# Designing a minibinder for a pyrophosphokinase

Our target is 2-amino-4-hydroxy-6-hydroxymethyldihydropteridine pyrophosphokinase from Alphaproteobacteria.

Target sequence: MNKILVGIGGNLIPEGYSSLQDGLDAAIEMLEKYGIREVHCSSWYETSPVPKSDQPLFRNAVFSAVTDANPLQLLERLNDIEARIGRVRTTRNAARVLDLDILDFNAQLVDLENLTIPHPRMHLRAFVLIPLQEIRADYIHPVTKKPIISLINDLPDEQEISRLPG

Starting binder: QKLDLSTFRFSKKARKFVKPETIRRGLEKFYEAARAADSPADRKAGFELLRESFGKVIVDEGNWDQIEKAFSQ

Computed backbone of the complex, before any changes:
Amino acid sequence: MNKILVGIGGNLIPEGYSSLQDGLDAAIEMLEKYGIREVHCSSWYETSPVPKSDQPLFRNAVFSAVTDANPLQLLERLNDIEARIGRVRTTRNAARVLDLDILDFNAQLVDLENLTIPHPRMHLRAFVLIPLQEIRADYIHPVTKKPIISLINDLPDEQEISRLPG
Amino acid sequence: QKLDLSTFRFSKKARKFVKPETIRRGLEKFYEAARAADSPADRKAGFELLRESFGKVIVDEGNWDQIEKAFSQ
Repeated sequence: MNKILVGIGGNLIPEGYSSLQDGLDAAIEMLEKYGIREVHCSSWYETSPVPKSDQPLFRNAVFSAVTDANPLQLLERLNDIEARIGRVRTTRNAARVLDLDILDFNAQLVDLENLTIPHPRMHLRAFVLIPLQEIRADYIHPVTKKPIISLINDLPDEQEISRLPG
Repeated sequence: QKLDLSTFRFSKKARKFVKPETIRRGLEKFYEAARAADSPADRKAGFELLRESFGKVIVDEGNWDQIEKAFSQ
């Protein structure tokens, strides 16, 4: 069993859902069908776009889980969940309304053409680090060897984030 | 040598994003792991990791004095 950390977020209501949260919850519910089990999800956070823009506010969380998948299989499974939730019925491809990002895989370094773990920008993003701190206060970044709170202390300025009620 | 983490004060940046009690829980795990080491050399290595990891987060000199006394054995 491989231990994983995954970031989840979105800022658009997916087609067929009544709210942003309903789409995000549906994505979490799909994980078991993809062999992603023992899911422990942080609180949900409302966050401003990074970099700053006129996009709607995001909802973000981080979850821990276990899987038998290897890194590329995991990426493929998460991409399929994104495609299913973010599906649009028109001929044009919609922007993805759901993002599932592999943050950590067994505390190992992965550097492949289409997959870099740990996520190369996670240390810059409050919408990753703050939820991650909530569920893994003991997290140590495998490259910098810094604990999560040190990474948070080094976050770039001007990132707005607030925890949503439970 | 007990460490009274309830009195620890943290940087403005850390407190902006994380409640002090959550920071304290993370610090406690690092501290306890370092103190549980079997040898003086391993405890010293654990202290150095703790100092490197929290050097910019724990800004109060008295807090650092407390930690350093615990590892100066």

Every structure and binding change I describe is a computational prediction, unconfirmed by measurement.

## 1. Positions 34 and 54

We begin with two binder mutations, A to N at position 34 and F to Y at position 54. In a word, the prediction is better, and we keep both. Position 34 has no stable target contact either way. In helix 3, Y54 rests against the target's P147 and I149 just as F54 did, keeping the ring and adding a hydroxyl. This variant alone can't say which mutation matters.

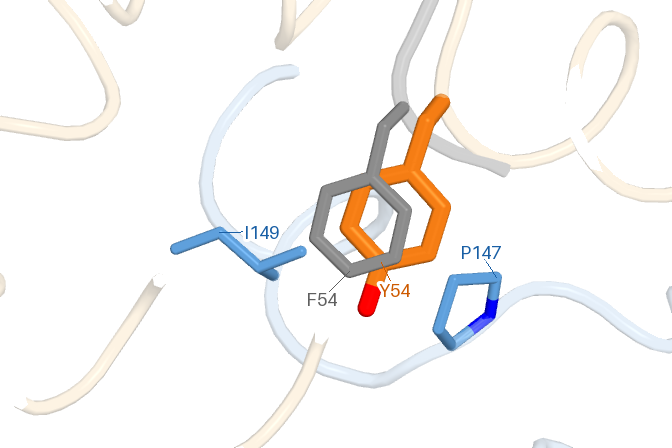
F to Y at position 54 beside target P147 and I149, with the old side chain gray, the new one orange and target residues blue. Only one of the repeated predictions is pictured each time, with dashes for its possible hydrogen bonds; the text counts only contacts that most of the models share.

## 2. Position 17

Take F to W at position 17, in helix 1: it seems to hurt predicted binding, so F stays. F17 lies against the target's hydrophobic I130, I152 and I161. The larger ring also reaches A126 and L155, while binder K13 stops nestling against L155. Perhaps that much bulk fits awkwardly.

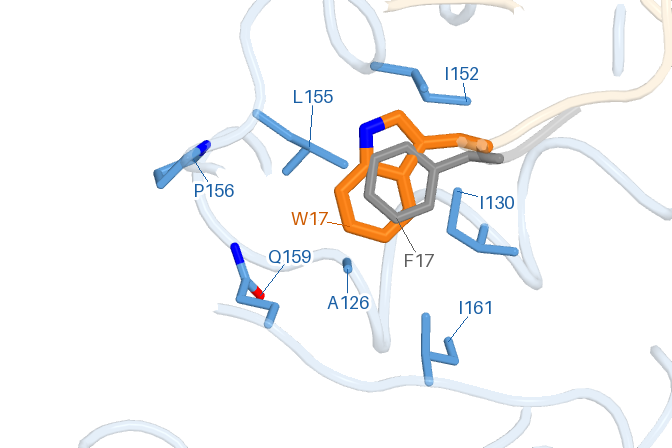
F to W at position 17, with target A126, I130, I152, L155 and I161.

## 3. Positions 11 and 26

Computationally, the binder carrying S to L at position 11 and G to I at position 26 fares far worse than the best design so far. It has no reliable placement on the target. Leucine can't replace the hydrogen bond from S11 to target N153, and isoleucine adds bulk where G26 only grazed target A137. Either could be responsible.

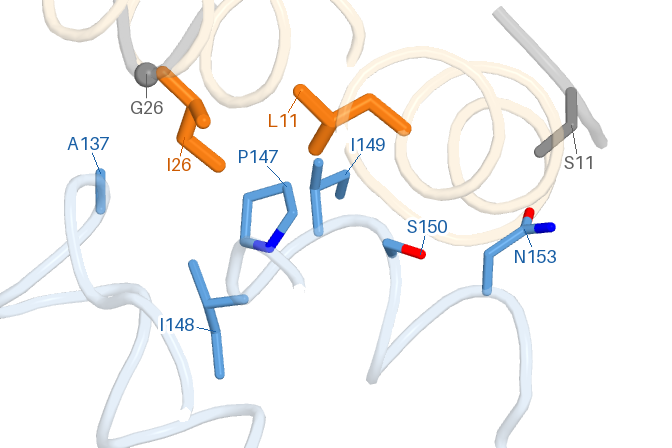
S to L at position 11 and G to I at position 26, overlaid on the earlier pose near target N153 and A137.

## 4. Positions 13 and 53

For K to W at position 13 with S to M at position 53, my one-word forecast is worse. W13 spreads along the target from I152 to D157, and M53 reaches beyond P147 to K145 and K146. But K13's salt bridge to target D157 is gone, and that may outweigh the added surface.

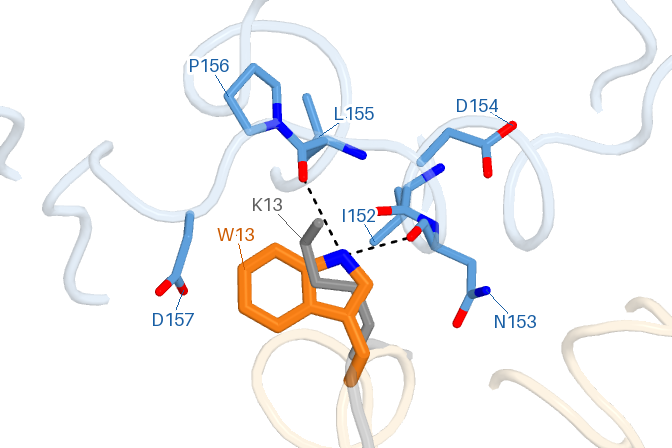
K to W at position 13, along target residues I152 to D157.

## 5. Positions 18 and 22

A quick look at V to M at position 18 with T to F at position 22: predicted binding suffers badly. V18 sits among the target's Q133, I149 and I152, whereas M18 meets I130 and I152. T22 brushed Q133 and A137, while F22 leans on E134. Binder A14 and I23 also lose target I149, so I suspect the larger side chains unseat this hydrophobic cluster.

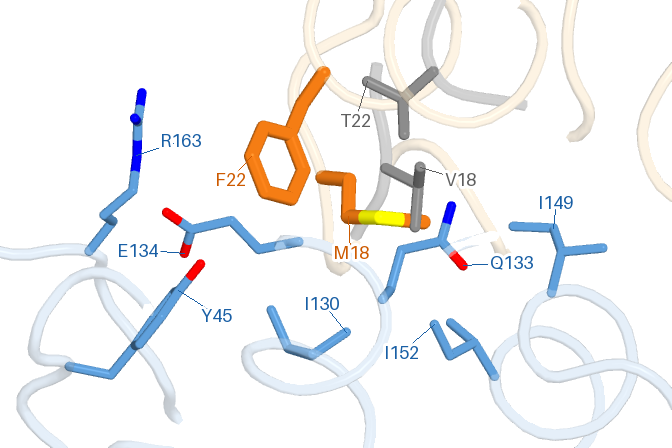
V to M at position 18 and T to F at position 22, with target I130, Q133, E134, I149 and I152.

## 6. Positions 13 and 17

With K to N at position 13 and F to V at position 17, computed binding falls far below the best design so far. N13 holds target N153 but loses L155 and the D157 salt bridge. V17 reaches only I130, and binder K56 loses its backbone hydrogen bond to N153. The shorter side chains may simply lack reach.

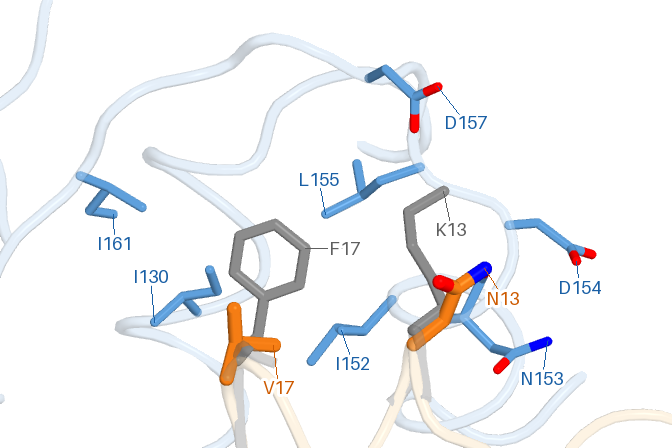
K to N at position 13 and F to V at position 17, with target I130, I152, N153, L155 and D157.

## 7. Positions 54 and 56

If I sum up Y to M at position 54 with K to L at position 56, the prediction is much worse. No dependable complex emerges. We give up the ring against target P147 and I149, and the charge at position 56. K56 bonded to target N153 through its backbone, which leucine shares, so that bond offers no obvious explanation.

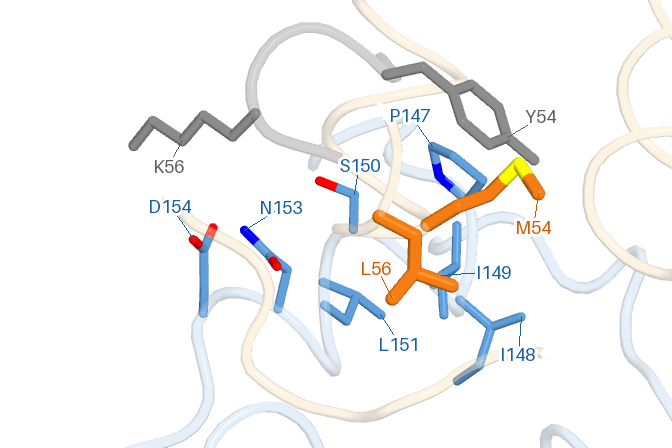
Y to M at position 54 and K to L at position 56, overlaid on the earlier pose near target P147, I149 and N153.

## 8. Positions 14 and 57

Next, A to R at position 14 and V to H at position 57 seem to hurt modelled binding severely, leaving the binder's position uncertain. A14 and V57 both sit against the target's I149 and N153. Larger, polar side chains plausibly find too little room there.

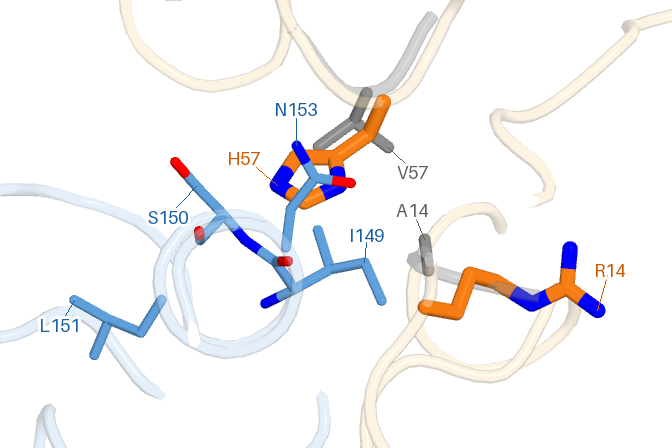
A to R at position 14 and V to H at position 57, overlaid on the earlier pose near target I149 and N153.

## 9. Position 17

Computationally, F to L at position 17 compares favorably with the best design so far, and we carry it forward. Yet L17 keeps only target I152, giving up I130 and I161, and binder K19 moves near the similarly charged target R163. The contacts don't explain the gain, though a moderately sized, nonpolar side chain may settle more easily here.

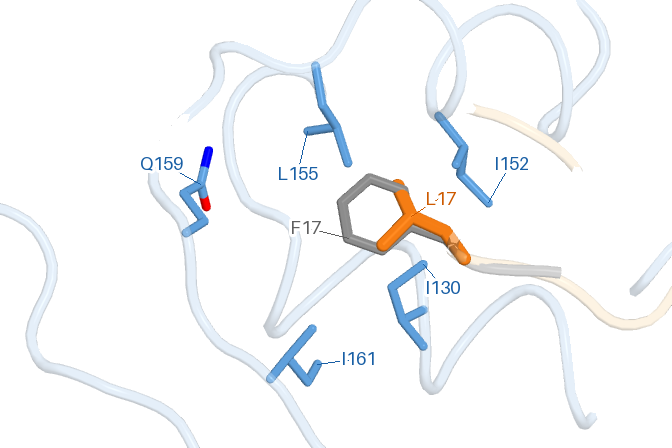
F to L at position 17, with target I130, I152 and I161.

## 10. Positions 17 and 72

My word for L to Y at position 17 with S to A at position 72 is worse, as predicted binding goes. Y17 extends beyond target I152 to I130, L155 and I161, and binder K19 leaves target R163. Position 72, in helix 4, stays off the interface. It all sounds helpful, but a ring and hydroxyl may sit poorly among these hydrophobic residues.

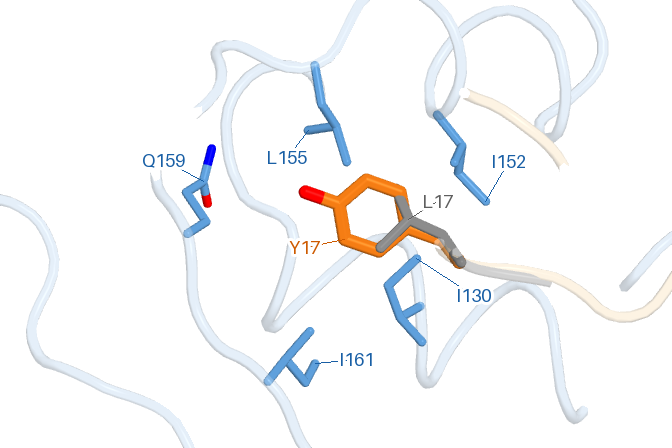
L to Y at position 17, with target I130, I152, L155 and I161.

## 11. Positions 17 and 42

Now pair L to Y at position 17 with D to E at position 42: this seems to weaken predicted binding. Y17 covers the same patch, and position 42 makes no lasting target contact. Binder A14 gains a backbone hydrogen bond to target N153, while binder K29 loses target D138. Two different partners with the same outcome make me suspect the tyrosine.

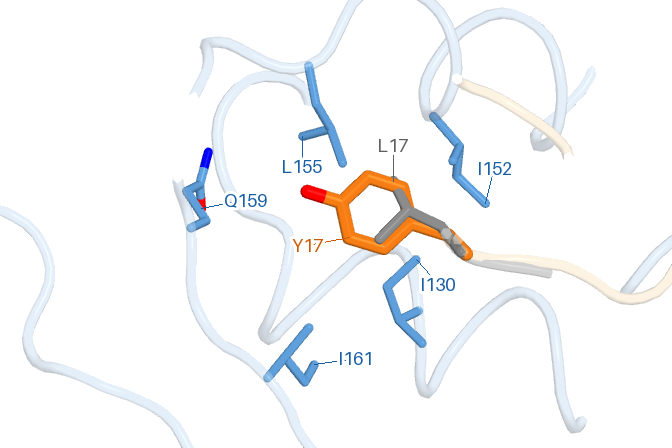
L to Y at position 17, beside target I130, I152, L155 and I161.

## 12. Positions 11 and 53

The binder carrying S to I at position 11 and S to T at position 53 is computed to bind far less well, with no trustworthy pose. Isoleucine removes the hydroxyl that bonded to target N153. Threonine adds a branch where S53 touches target P147 and bonds through its backbone to S150. We can't separate the two effects.

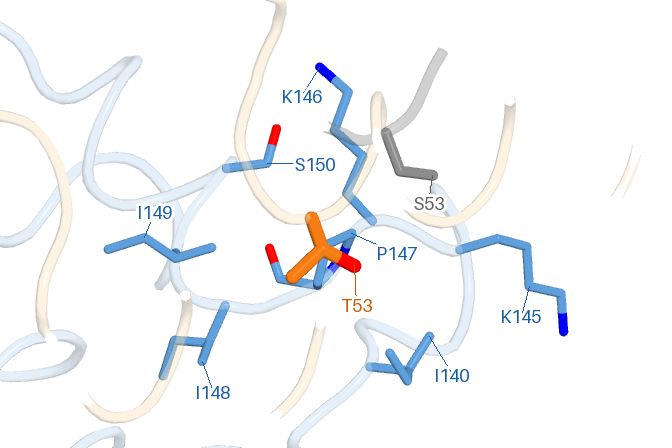
S to T at position 53, overlaid on the earlier pose near target P147 and S150.

## 13. Positions 17 and 53

Summing up L to K at position 17 with S to N at position 53, the forecast is much worse. K17 still meets target I152, but brings charge to a hydrophobic patch. N53 keeps P147 and loses the bond to S150. Binder S11 and K13 also let go of target N153 and L155, respectively, suggesting the disturbance spreads.

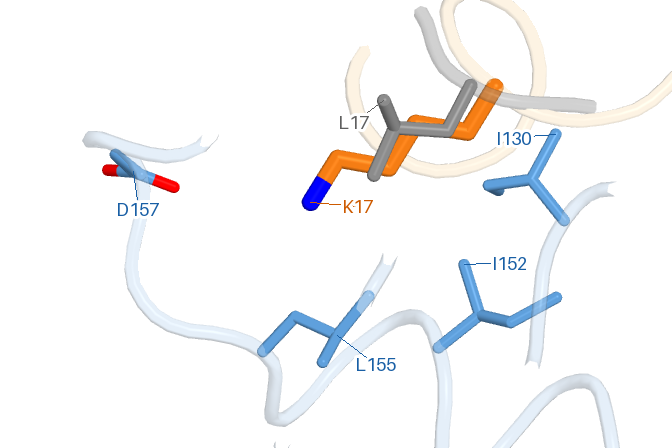
L to K at position 17, with target I130, I152 and L155.

## 14. Positions 17 and 56

Briefly, L to M at position 17 with K to E at position 56 seems to cost a great deal of predicted binding. M17 touches target I130 as well as I152. E56 keeps the backbone bond to target N153 but puts a negative charge beside D154. Repulsion is plausible, although methionine may contribute.

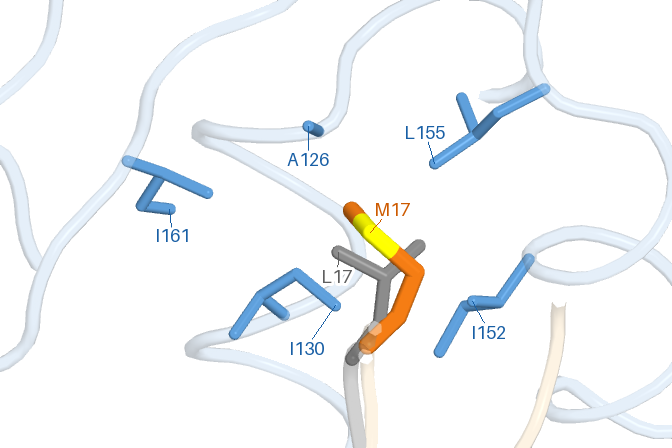
L to M at position 17, with target I130 and I152.

## 15. Positions 29 and 30

In the calculation, K to Y at position 29 with F to L at position 30 falls far behind the best design so far, and the docking becomes unreliable. In helix 2, K29 lay against the target's acidic D138, and F30 covered I140 and P147. Losing either the complementary charge or the broad ring could matter.

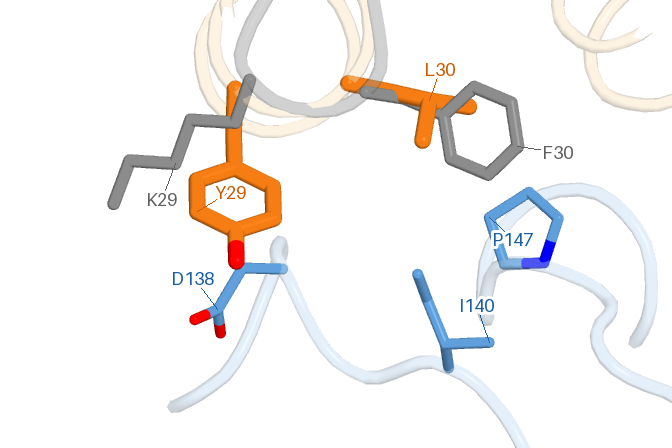
K to Y at position 29 and F to L at position 30, overlaid on the earlier pose near target D138, I140 and P147.

## 16. Positions 12 and 24

For K to E at position 12 with R to K at position 24, the predicted verdict is better, and both stay. Neither position touches the target consistently, before or after, so contacts give no explanation. Overall charge or helix stability might be involved.

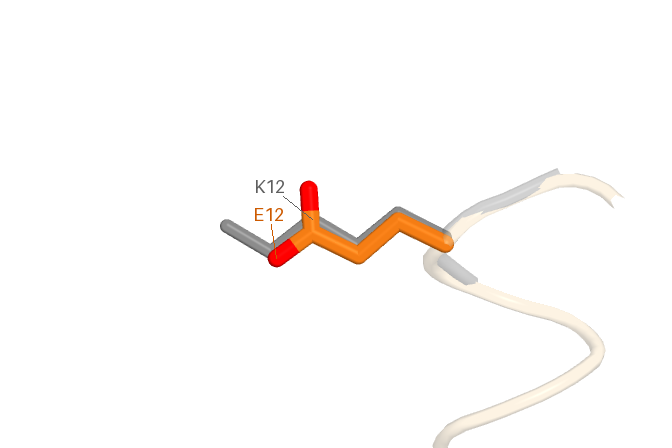
K to E at position 12, with no target residue close enough to draw.

## 17. Position 54

On its own, Y to F at position 54 seems to hurt predicted binding. Both rings lie against target P147 and I149. This reversal isolates one of our opening mutations and supports keeping tyrosine, although no hydrogen bond to the target explains the hydroxyl's value.

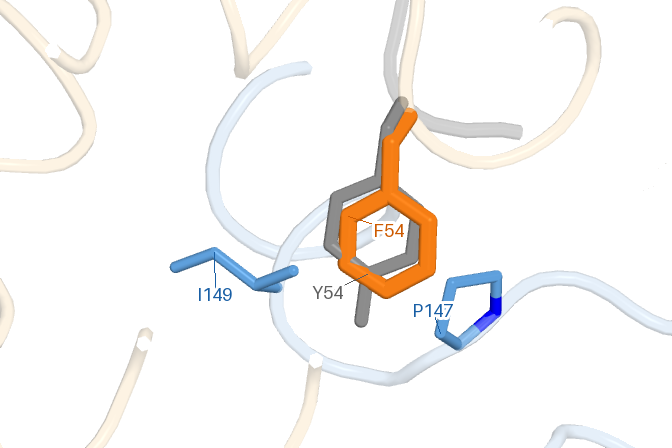
Y to F at position 54, beside target P147 and I149.

## 18. Position 11

Computationally, S to R at position 11 does far worse than the best design so far. Serine's hydrogen bond to target N153 gives way to a glancing touch, though binder K13 gains a bond to N153's backbone. With the leucine and isoleucine variants, this suggests the loop needs a short hydrogen-bonding side chain.

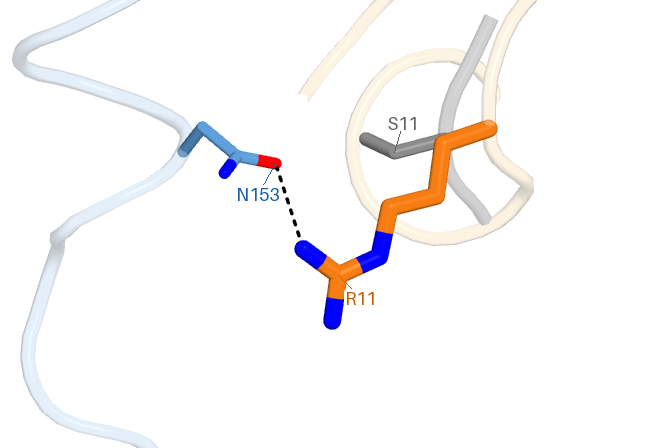
S to R at position 11, beside target N153.

## 19. Positions 17 and 72

We revisit L to Y at position 17 with S to A at position 72, now alongside E12 and K24, and the prediction in a word is worse. Y17 again spans target I130, I152, L155 and I161, while position 72 remains uninvolved. Binder A14 gains a backbone bond to target N153, yet the extra contact doesn't pay, and leucine stays.

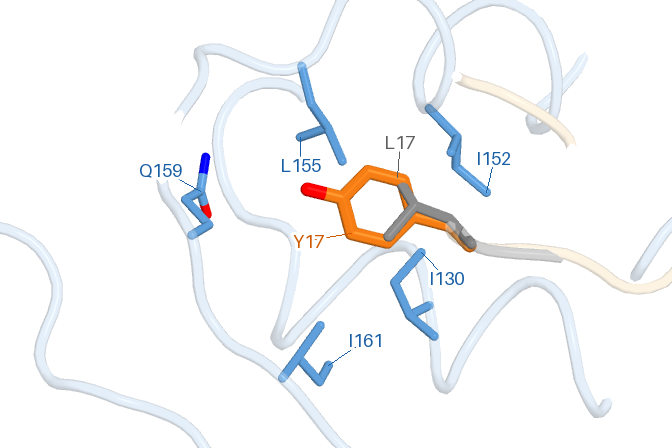
L to Y at position 17, shown with target I130, I152, L155 and I161.

## What this target wants

The best design overall is variant 16, which carries E12, L17, K24, N34 and Y54. It is predicted to bind far better than the start, with a confidently modelled interface.

Final binder: QKLDLSTFRFSEKARKLVKPETIKRGLEKFYEANRAADSPADRKAGFELLRESYGKVIVDEGNWDQIEKAFSQ

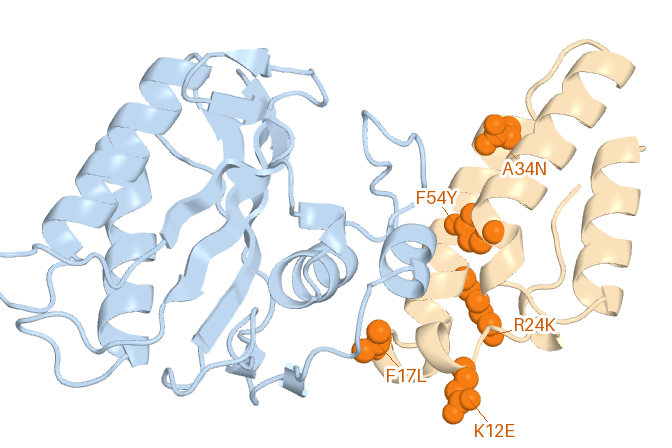
The final complex, with the target pale blue, the binder pale orange and the side chains that differ from the start as orange spheres.

The predictions favor compact nonpolar binder residues around target I149 and I152: A14, L17, V18, I23 and V57. Beside target P147 they favor the rings of F30 and Y54, with tyrosine ahead of phenylalanine at 54. On the polar side, they favor S11 bonding to target N153, a small S53 near S150, and lysines at 13, 29 and 56, near target L155, D138 and D154, respectively.

Single mutations give the firmest evidence, at binder positions 11, 17 and 54; the other preferences rest on paired changes or contacts alone. The predictions discourage replacing S11, putting large rings at 17, crowding target I149 and placing an acid beside target D154. Against this target, touching more residues is no guarantee of better predicted binding.